Editing a minibinder against BfpH

Target, BfpH from Roseobacteraceae (possibly a single domain of the protein): MLSLVTAACIGQAAAAYNIDPVVIAAIMRTEGGTVGQYTENTNGTRDLGPMQINDDVWVGEVADHFFRGNERLAERELLNNGCFNVRAGAWILRRNIDLSDGDVLEGVGRYHSWTVRHKERYKGAFMRSIRSITGISRN

Starting binder, 67 residues: NFIPAKGETPEDTRSNYELFLSYPKWFKKLANSPLGKEEKIEEVRKSDVPEELKAIWIAYLDAIHAQ

Predicted starting complex, target first:
């Protein structure tokens, strides 16, 4: 059974982790993921749902933090529960921001990759999403 | 050799993010103010931002006032 993402979910995730809700919305737009679907990576791992959360990297930690260690339930919720996927994505983003000394843009880049080239490309895509949502023009 | 498109260098991206920060600062100041929820929502409705952004901000205001 699938549960779709709503604006309320984004607001709630933002409030829970003290992140600007526009940043979460922009990551969702940049990732382009879909509830109930995944993207298969070349190494055989999967990026799950709206926030494209990698199963190999995150299912164990999500299980421990949210589901008392139940990895099967964590994976099912990440894939099929849109609001939970967004909440888990916000939790992951908060961790990356904190690892980046509170630098939100750096944390956003690291959400995608810690490799400089991929991180910087992602930040660019993220800013395109920010501009789309906010209408802010750059010069 | 990765050559970023014009306007997408790391420096451009940081500058564009800093421009964006004026919107979060204004909204954060509003959200953290002593105003009631409906007064905050009215300030968002009056603002000069796209409707998608207003919807996002109103959902956030609903979330923080429900706590």
């Amino acid at each position: 059974m699938l549960s779709l993402v709503t604006a309320a979910c984004i607001g709630q995730a933002a409030a829970a982790y003290n992140i600007d809700p526009v940043v979460i919305a922009a990551i969702m737009r940049t990732e382009g993921g879909t509830v109930g679907q995944y993207t298969e990576n070349t190494n055989g791992t999967r990026d799950l749902g709206p926030m494209q959360i990698n199963d190999d990297v995150w299912v164990g930690e999500v299980a421990d933090h949210f589901f008392r260690g139940n990895e099967r339930l964590a994976e099912r919720e990440l894939l099929n529960n849109g609001c939970f996927n967004v909440r888990a994505g916000a939790w992951i983003l908060r961790r990356n921001i904190d690892l980046s000394d509170g630098d939100v843009l750096e944390g956003v880049g690291r959400y995608h990759s810690w490799t400089v080239r991929h991180k910087e490309r992602y930040k660019g895509a993220f800013m395109r999403s920010i501009r789309s949502i906010t209408g802010i023009s750059r010069n | 050799n990765f050559i970023p498109a014009k306007g997408e260098t790391p420096e451009d991206t940081r500058s564009n993010y800093e421009l964006f920060l004026s919107y979060p600062k204004w909204f954060k100041k509003l959200a953290n103010s002593p105003l009631g929820k409906e007064e905050k929502i009215e300030e968002v409705r009056k603002s000069d931002v796209p409707e998608e952004l207003k919807a996002i901000w109103i959902a956030y205001l609903d979330a923080i006032h429900a706590q």

The site is largely helical. Binder helix 1 lies across a hydrophobic stretch of the target that includes Val22, Leu105, Met127, Ile130 and Ile136, with the target's basic Lys123, Arg128, Arg131 and Arg138 nearby. Binder helix 3 runs from target Arg29 and Thr134, past Pro21, to a patch of small residues around Gly11. The binder's N-terminal loop reaches target Arg117 and Arg128.

All structures and binding outcomes here come from computation, and none is measured. Each design is made from the current lead, the best design so far, which at first is the starting binder. Edited residues always belong to the binder.

1. Tyr23Pro replaces a helix 1 tyrosine that rests against target Ile136. Computed binding drops sharply, and the edit is discarded. Pro23 makes no stable contact, and binder Leu19 and Thr13 lose target Ile136 and Met127, respectively. Proline removes the aromatic ring and cannot donate a backbone hydrogen bond, so it probably disturbs both packing and helix.

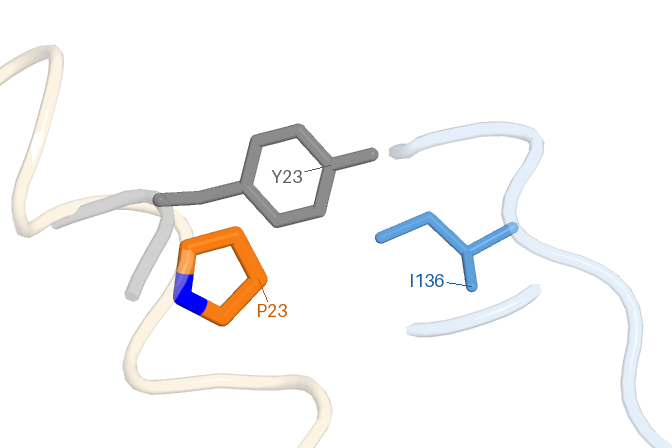
Tyr23Pro beside target Ile136, with the old side chain gray, the new one orange and target residues blue. In every panel, a dashed line is a polar contact in that particular model; the text counts only contacts that most of the models share.

2. Tyr23Leu comes with Leu53Arg in helix 3. The old residues touch target Ile136 and Thr134, respectively. The design is far inferior by the score and is dropped. It has no reliable pose from which to read contacts. A charge in a mostly nonpolar part of the interface could be costly, but so could losing the tyrosine.

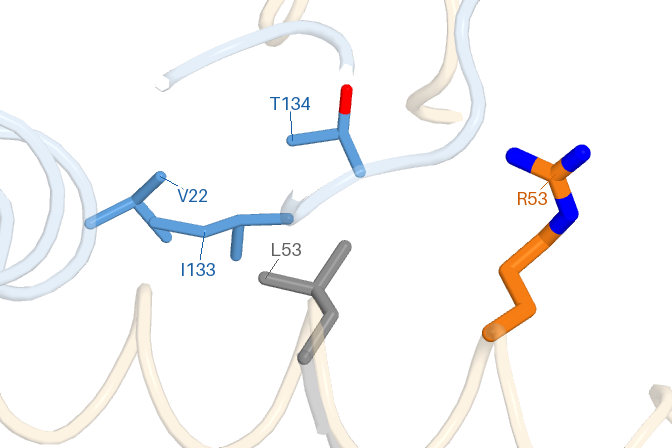
Leu53Arg, laid onto the earlier pose, with target Val22, Ile133 and Thr134.

3. Tyr17Phe removes the hydroxyl from a helix 1 ring lying on target Val104, Leu105, Phe126 and Met127. Glu52Leu replaces a helix 3 acid that pairs with target Arg29 and touches Ile133. Computed binding goes far down, and neither edit stays. Phe17 keeps the ring's contacts, whereas Leu52 has no lasting partner. This suggests a cost at position 52, although the hydroxyl may also matter.

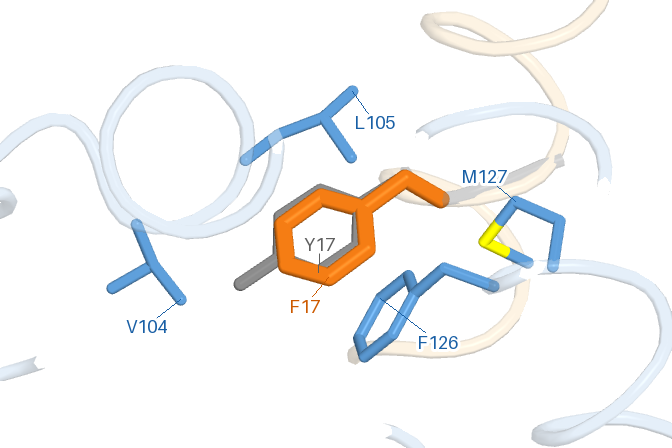
Tyr17Phe among target Val104, Leu105, Phe126 and Met127.

4. Pro24Phe changes a helix 1 residue touching target Asp20, and Tyr60Leu changes a helix 3 ring covering target Gly11, Ala14, Ala15 and Pro21. By the score the pair is far inferior, so the current lead stands. Phe24 still meets Asp20, but Leu60 reaches only Pro21. A broad ring probably covers these small residues better than leucine, though the edits are not separated.

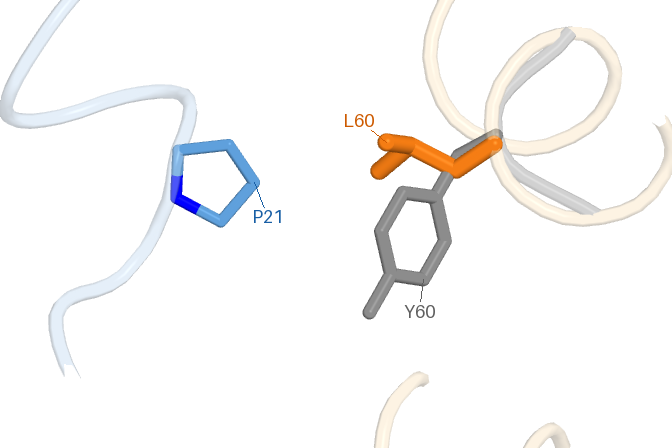
Tyr60Leu near target Pro21, with the old binder laid onto the new pose.

5. Leu53Tyr and Ala59Glu alter helix 3 where it meets target Thr134 and Ala7, respectively. Computed binding falls steeply, and both are set aside. The binder cannot be placed with confidence. Tyrosine may be too bulky for the leucine's space, or glutamate may be poorly suited to a small nonpolar contact.

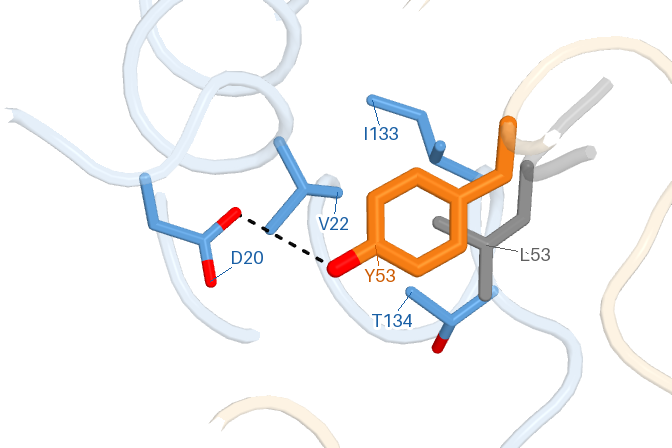
Leu53Tyr with target Asp20, Val22, Ile133 and Thr134.

6. Glu8Tyr replaces a loop residue salt-bridged to target Arg128, while Ile64Val shortens a helix 3 residue that only grazes target Ala15. The result is far inferior by the score and is not kept. No dependable pose emerges. Losing the charge pair seems a likelier cause than trimming a marginal contact.

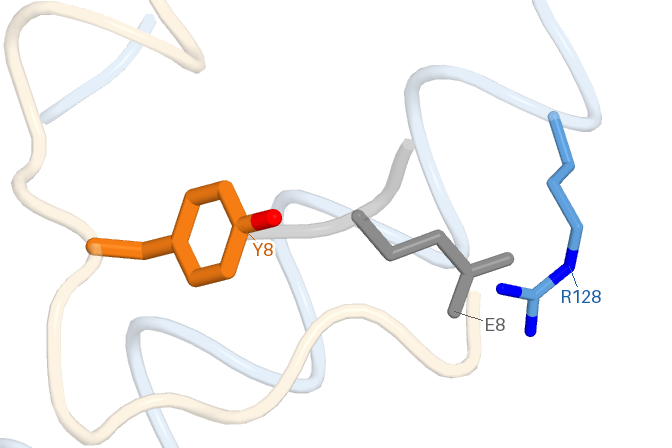
Glu8Tyr, laid onto the earlier pose, beside target Arg128.

7. Pro24Leu changes the helix 1 proline next to target Asp20. Computed binding goes up, and this design becomes the current lead. Leu24 still touches Asp20, while binder Phe20 gains target Val23 and binder Phe2 leaves target Arg117. Since position 24 keeps the same partner, the benefit may come from a more regular helix without proline.

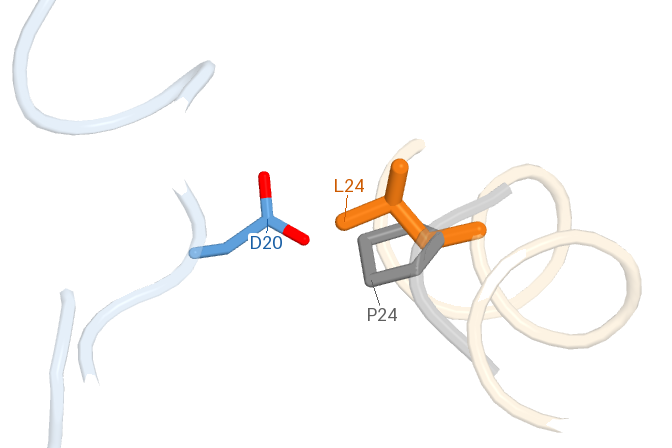
Pro24Leu next to target Asp20.

8. Ile3Pro edits a loop residue with no stable target contact, and Asn16Asp edits a helix 1 residue lying against target Arg138. The design is superior by the score, and both edits enter the current lead. Asp16 forms salt bridges with target Arg131 and Arg138, and the Pro3 backbone accepts a hydrogen bond from target Arg128. Binder Phe2 settles against target Thr30, His112 and Arg121. Charge pairing and a stiffer loop are both plausible contributors.

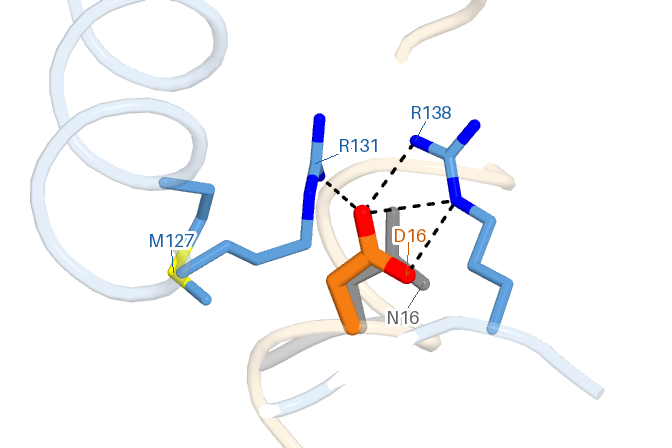
Asn16Asp with target Met127, Arg131 and Arg138.

9. Val49Phe enlarges a residue in the loop before helix 3 that has no persistent target partner. Computed binding is about the same, and valine stays. Phe49 finds no partner either, although binder Tyr23 gains target Thr134. The ring presumably lies too far from the target to help.

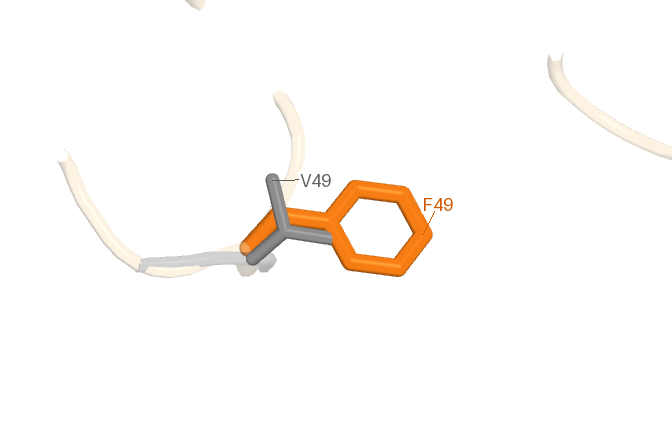
Val49Phe, with no target residue close enough to draw.

10. Pro10Lys changes a helix 1 residue touching target Glu120, and Asp16Trp replaces the acid paired with target Arg131 and Arg138. The design ties with the current lead by the score and is not adopted. Lys10 touches Glu120 without forming a salt bridge. Trp16 spreads over target Arg131, Ile136, Ser137 and Arg138, and binder Ser15 hydrogen-bonds to Arg138. These contacts may make up for the lost charge pairs.

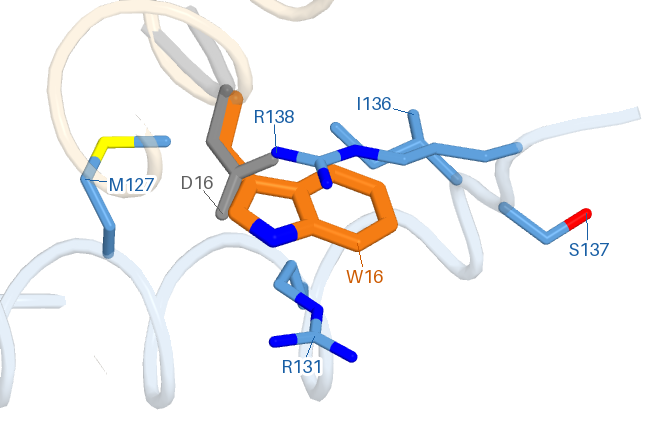
Asp16Trp with target Met127, Arg131, Ile136, Ser137 and Arg138.

11. Phe27Trp enlarges a helix 1 ring that just brushes target Asp20. Computed binding hardly moves, so the edit is left out. Tryptophan makes the same glancing contact, and some contacts elsewhere lapse, including that of binder Leu24 with Asp20. The position appears too peripheral to use a larger ring.

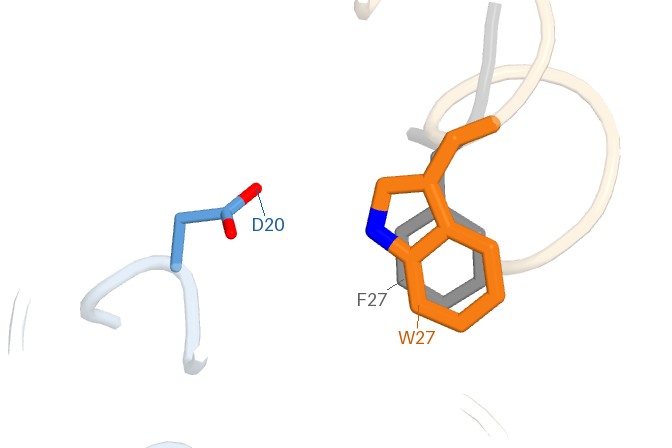
Phe27Trp near target Asp20.

12. Arg14Tyr replaces a helix 1 arginine that pairs with target Asp103 and touches Leu105, but also sits near the positive charge of target Lys123. By the score little changes, and arginine is retained. Tyr14 keeps Leu105 and hydrogen-bonds to target Glu120 and Lys123. The new bonds and relief from repulsion probably offset the missing salt bridge.

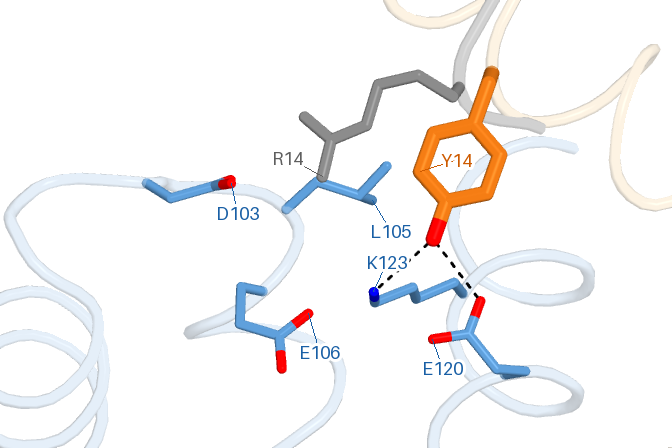
Arg14Tyr among target Asp103, Leu105, Glu106, Glu120 and Lys123.

13. Pro50Leu changes a loop residue resting on target Thr134. Computed binding stays level, and the current lead is unchanged. Leu50 touches target Ile133, Thr134 and Gly135 and makes a backbone-to-backbone hydrogen bond with Thr134. Binder Phe20, however, loses target Thr134 and Ile136, so gains and losses may cancel.

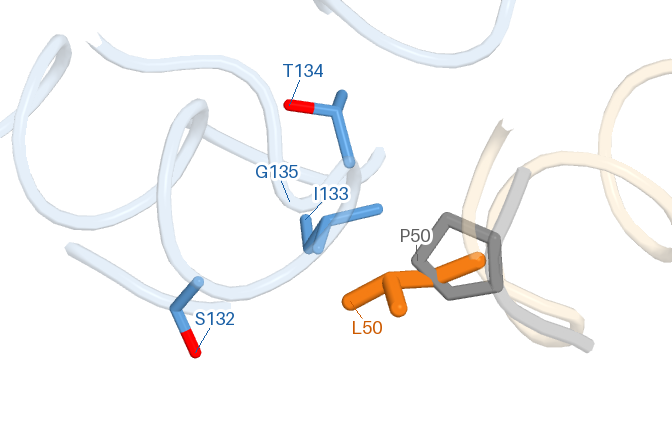
Pro50Leu beside target Ser132, Ile133, Thr134 and Gly135.

14. Asn1Gln alters the N-terminal residue, which has no settled contact, and Leu24Lys places a positive charge where leucine touches target Asp20. The design is comparable by the score and is not carried forward. Gln1 stays free, and Lys24 touches Asp20 without a salt bridge. This fits the idea that the earlier gain at position 24 comes mainly from removing proline.

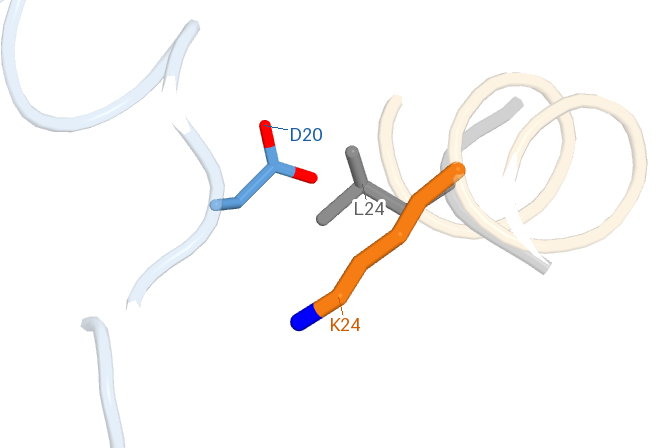
Leu24Lys next to target Asp20.

15. Ser15Glu adds an acid at a helix 1 position with no regular target partner, and Pro50Ser replaces the proline on target Thr134. Computed binding rises, making this the current lead. Glu15 forms a salt bridge with target Arg138, Ser50 hydrogen-bonds to the backbone of target Ile133 and Thr134, and binder Leu19 gains target Ser137 and Arg138. Either edit could be responsible. Leu50 also bonds to the Thr134 backbone in design 13, so that bond alone is unlikely to explain the rise.

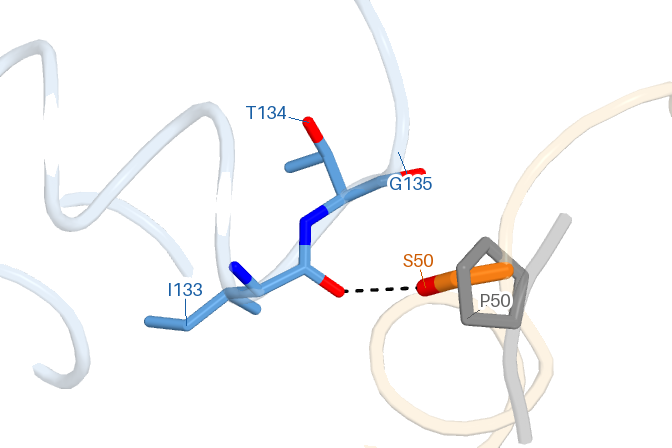
Pro50Ser beside target Ile133, Thr134 and Gly135.

16. Glu52Arg reverses the charge of the residue paired with target Arg29, and Ile56Leu reshapes a helix 3 contact with target Pro21 and Val22. Computed binding holds about steady, and neither edit is taken. Arg52 sits near the like charge of Arg29 but keeps target Ile133 and hydrogen-bonds to the backbone of target Ser132. Leu56 adds target Ile10 and Ala25. The salt bridge thus seems replaceable, at least with these compensating contacts.

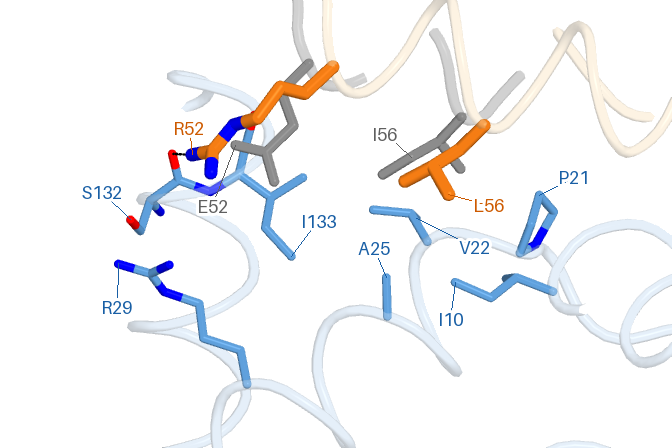
Ile56Leu and Glu52Arg with target Ile10, Pro21, Val22, Ala25, Arg29, Ser132 and Ile133.

17. Ile64Gly removes the side chain that skims target Ala15. The design is on a par by the score, and isoleucine remains. Gly64 has no stable contact. Binder His65 now meets target Gly11, Gln12 and Ala15, while binder Ala59 and Ala63 lose their contacts, so the helix end apparently adapts. This tolerance points toward Glu8Tyr as the problem in design 6, without proving it.

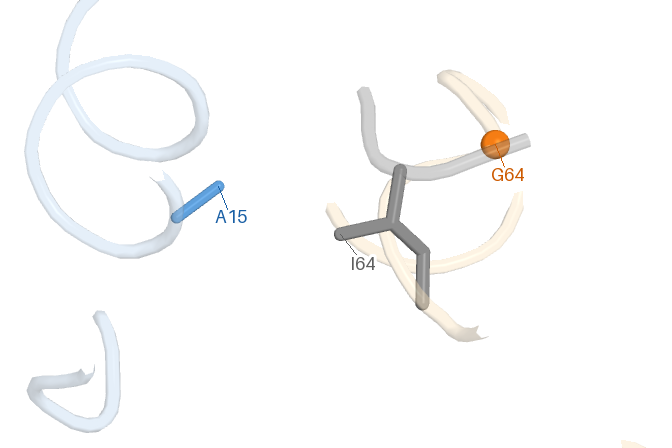
Ile64Gly near target Ala15.

18. Asp12Glu lengthens a helix 1 acid paired with target Arg138, and Asp16Arg reverses the charge facing target Arg131 and Arg138. Computed binding goes down heavily, and the pair is rejected. Glu12 keeps its salt bridge, but Arg16 loses the aspartate's bridges and lies close to Arg131. Binder Pro3 also loses its bond to target Arg128. Since uncharged tryptophan is tolerated in design 10, repulsion is a likelier explanation than the missing bridges alone.

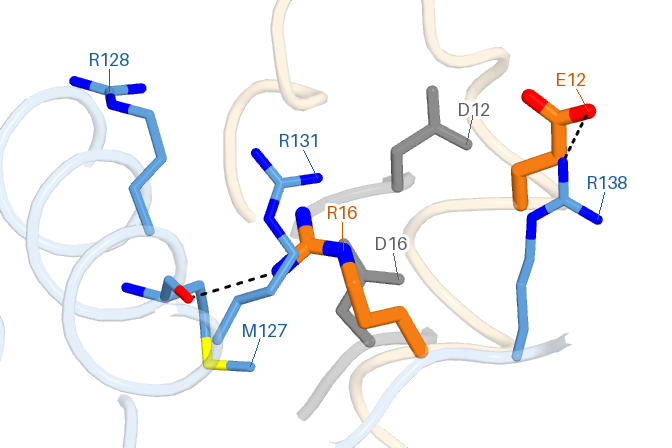
Asp16Arg and Asp12Glu with target Met127, Arg128, Arg131 and Arg138.

19. Pro3Ile and Asp16Asn restore two starting residues, replacing the proline bonded to target Arg128 and the acid paired with target Arg131 and Arg138. The design is inferior by the score, and the current lead holds. Ile3 makes no lasting contact, Asn16 offers only a hydrogen bond to Arg138, and binder Phe2 loses target His112. This supports the reading of design 8, but again leaves the share of each edit unknown.

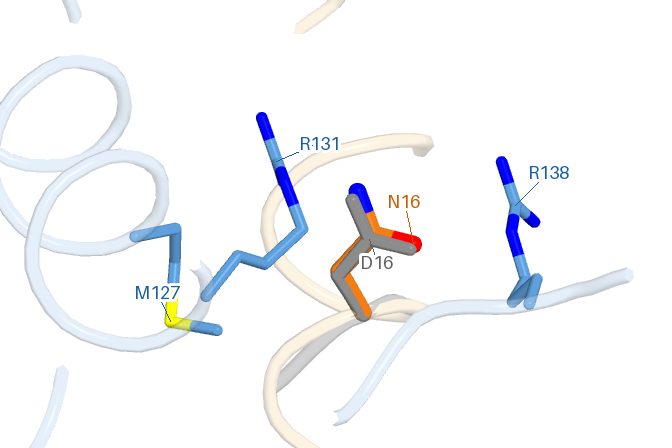
Asp16Asn with target Met127, Arg131 and Arg138.

The best overall is design 15, which carries Ile3Pro, Ser15Glu, Asn16Asp, Pro24Leu and Pro50Ser. Its computed binding is far above that of the starting binder, and its interface is predicted with confidence.

Final sequence: NFPPAKGETPEDTREDYELFLSYLKWFKKLANSPLGKEEKIEEVRKSDVSEELKAIWIAYLDAIHAQ

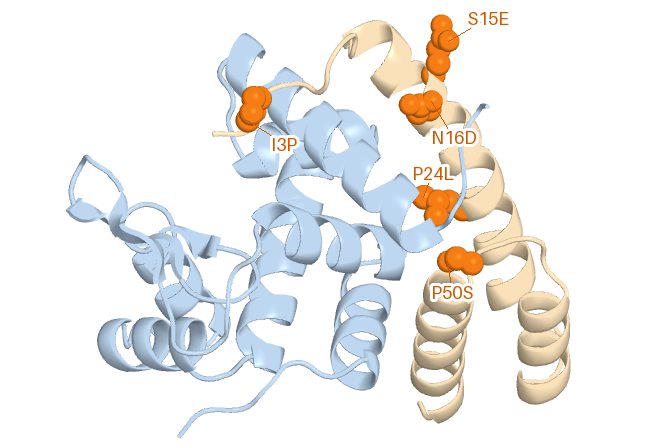
The whole final complex, with the target pale blue, the binder pale orange and side chains that differ from the start as orange spheres.

The predictions favor a binder that meets the target's arginines with acids: Glu8 at target Arg128, Asp12 and Glu15 at target Arg138, and Asp16 at target Arg131 and Arg138. They also favor loops that make hydrogen bonds involving the backbone, with Pro3 bonding to target Arg128 and Ser50 to target Ile133 and Thr134. Each of these loop edits arrives together with a new acid, so the credit belongs to the pairs.

The modelled packing rests on aromatic and aliphatic side chains. Binder Phe2 lies by target His112 and Tyr122, and binder Tyr17 and Phe20 cover target Leu105, Met127, Val22 and Ile130 between them. Binder Leu19 and Tyr23 meet target Ile136, binder Leu53 and Ile56 meet target Val22, and binder Tyr60 spans the patch around target Gly11. At binder position 24, a helix-forming residue such as leucine is preferred to proline.

The predictions argue against proline at position 23. With less certainty, because the edits come in pairs, they also argue against a positive charge at 16, arginine or tyrosine at 53, losing the acid at 8, losing the ring at 60, and combining Phe17 with Leu52. Extra bulk at peripheral positions 27 and 49 brings no computed gain.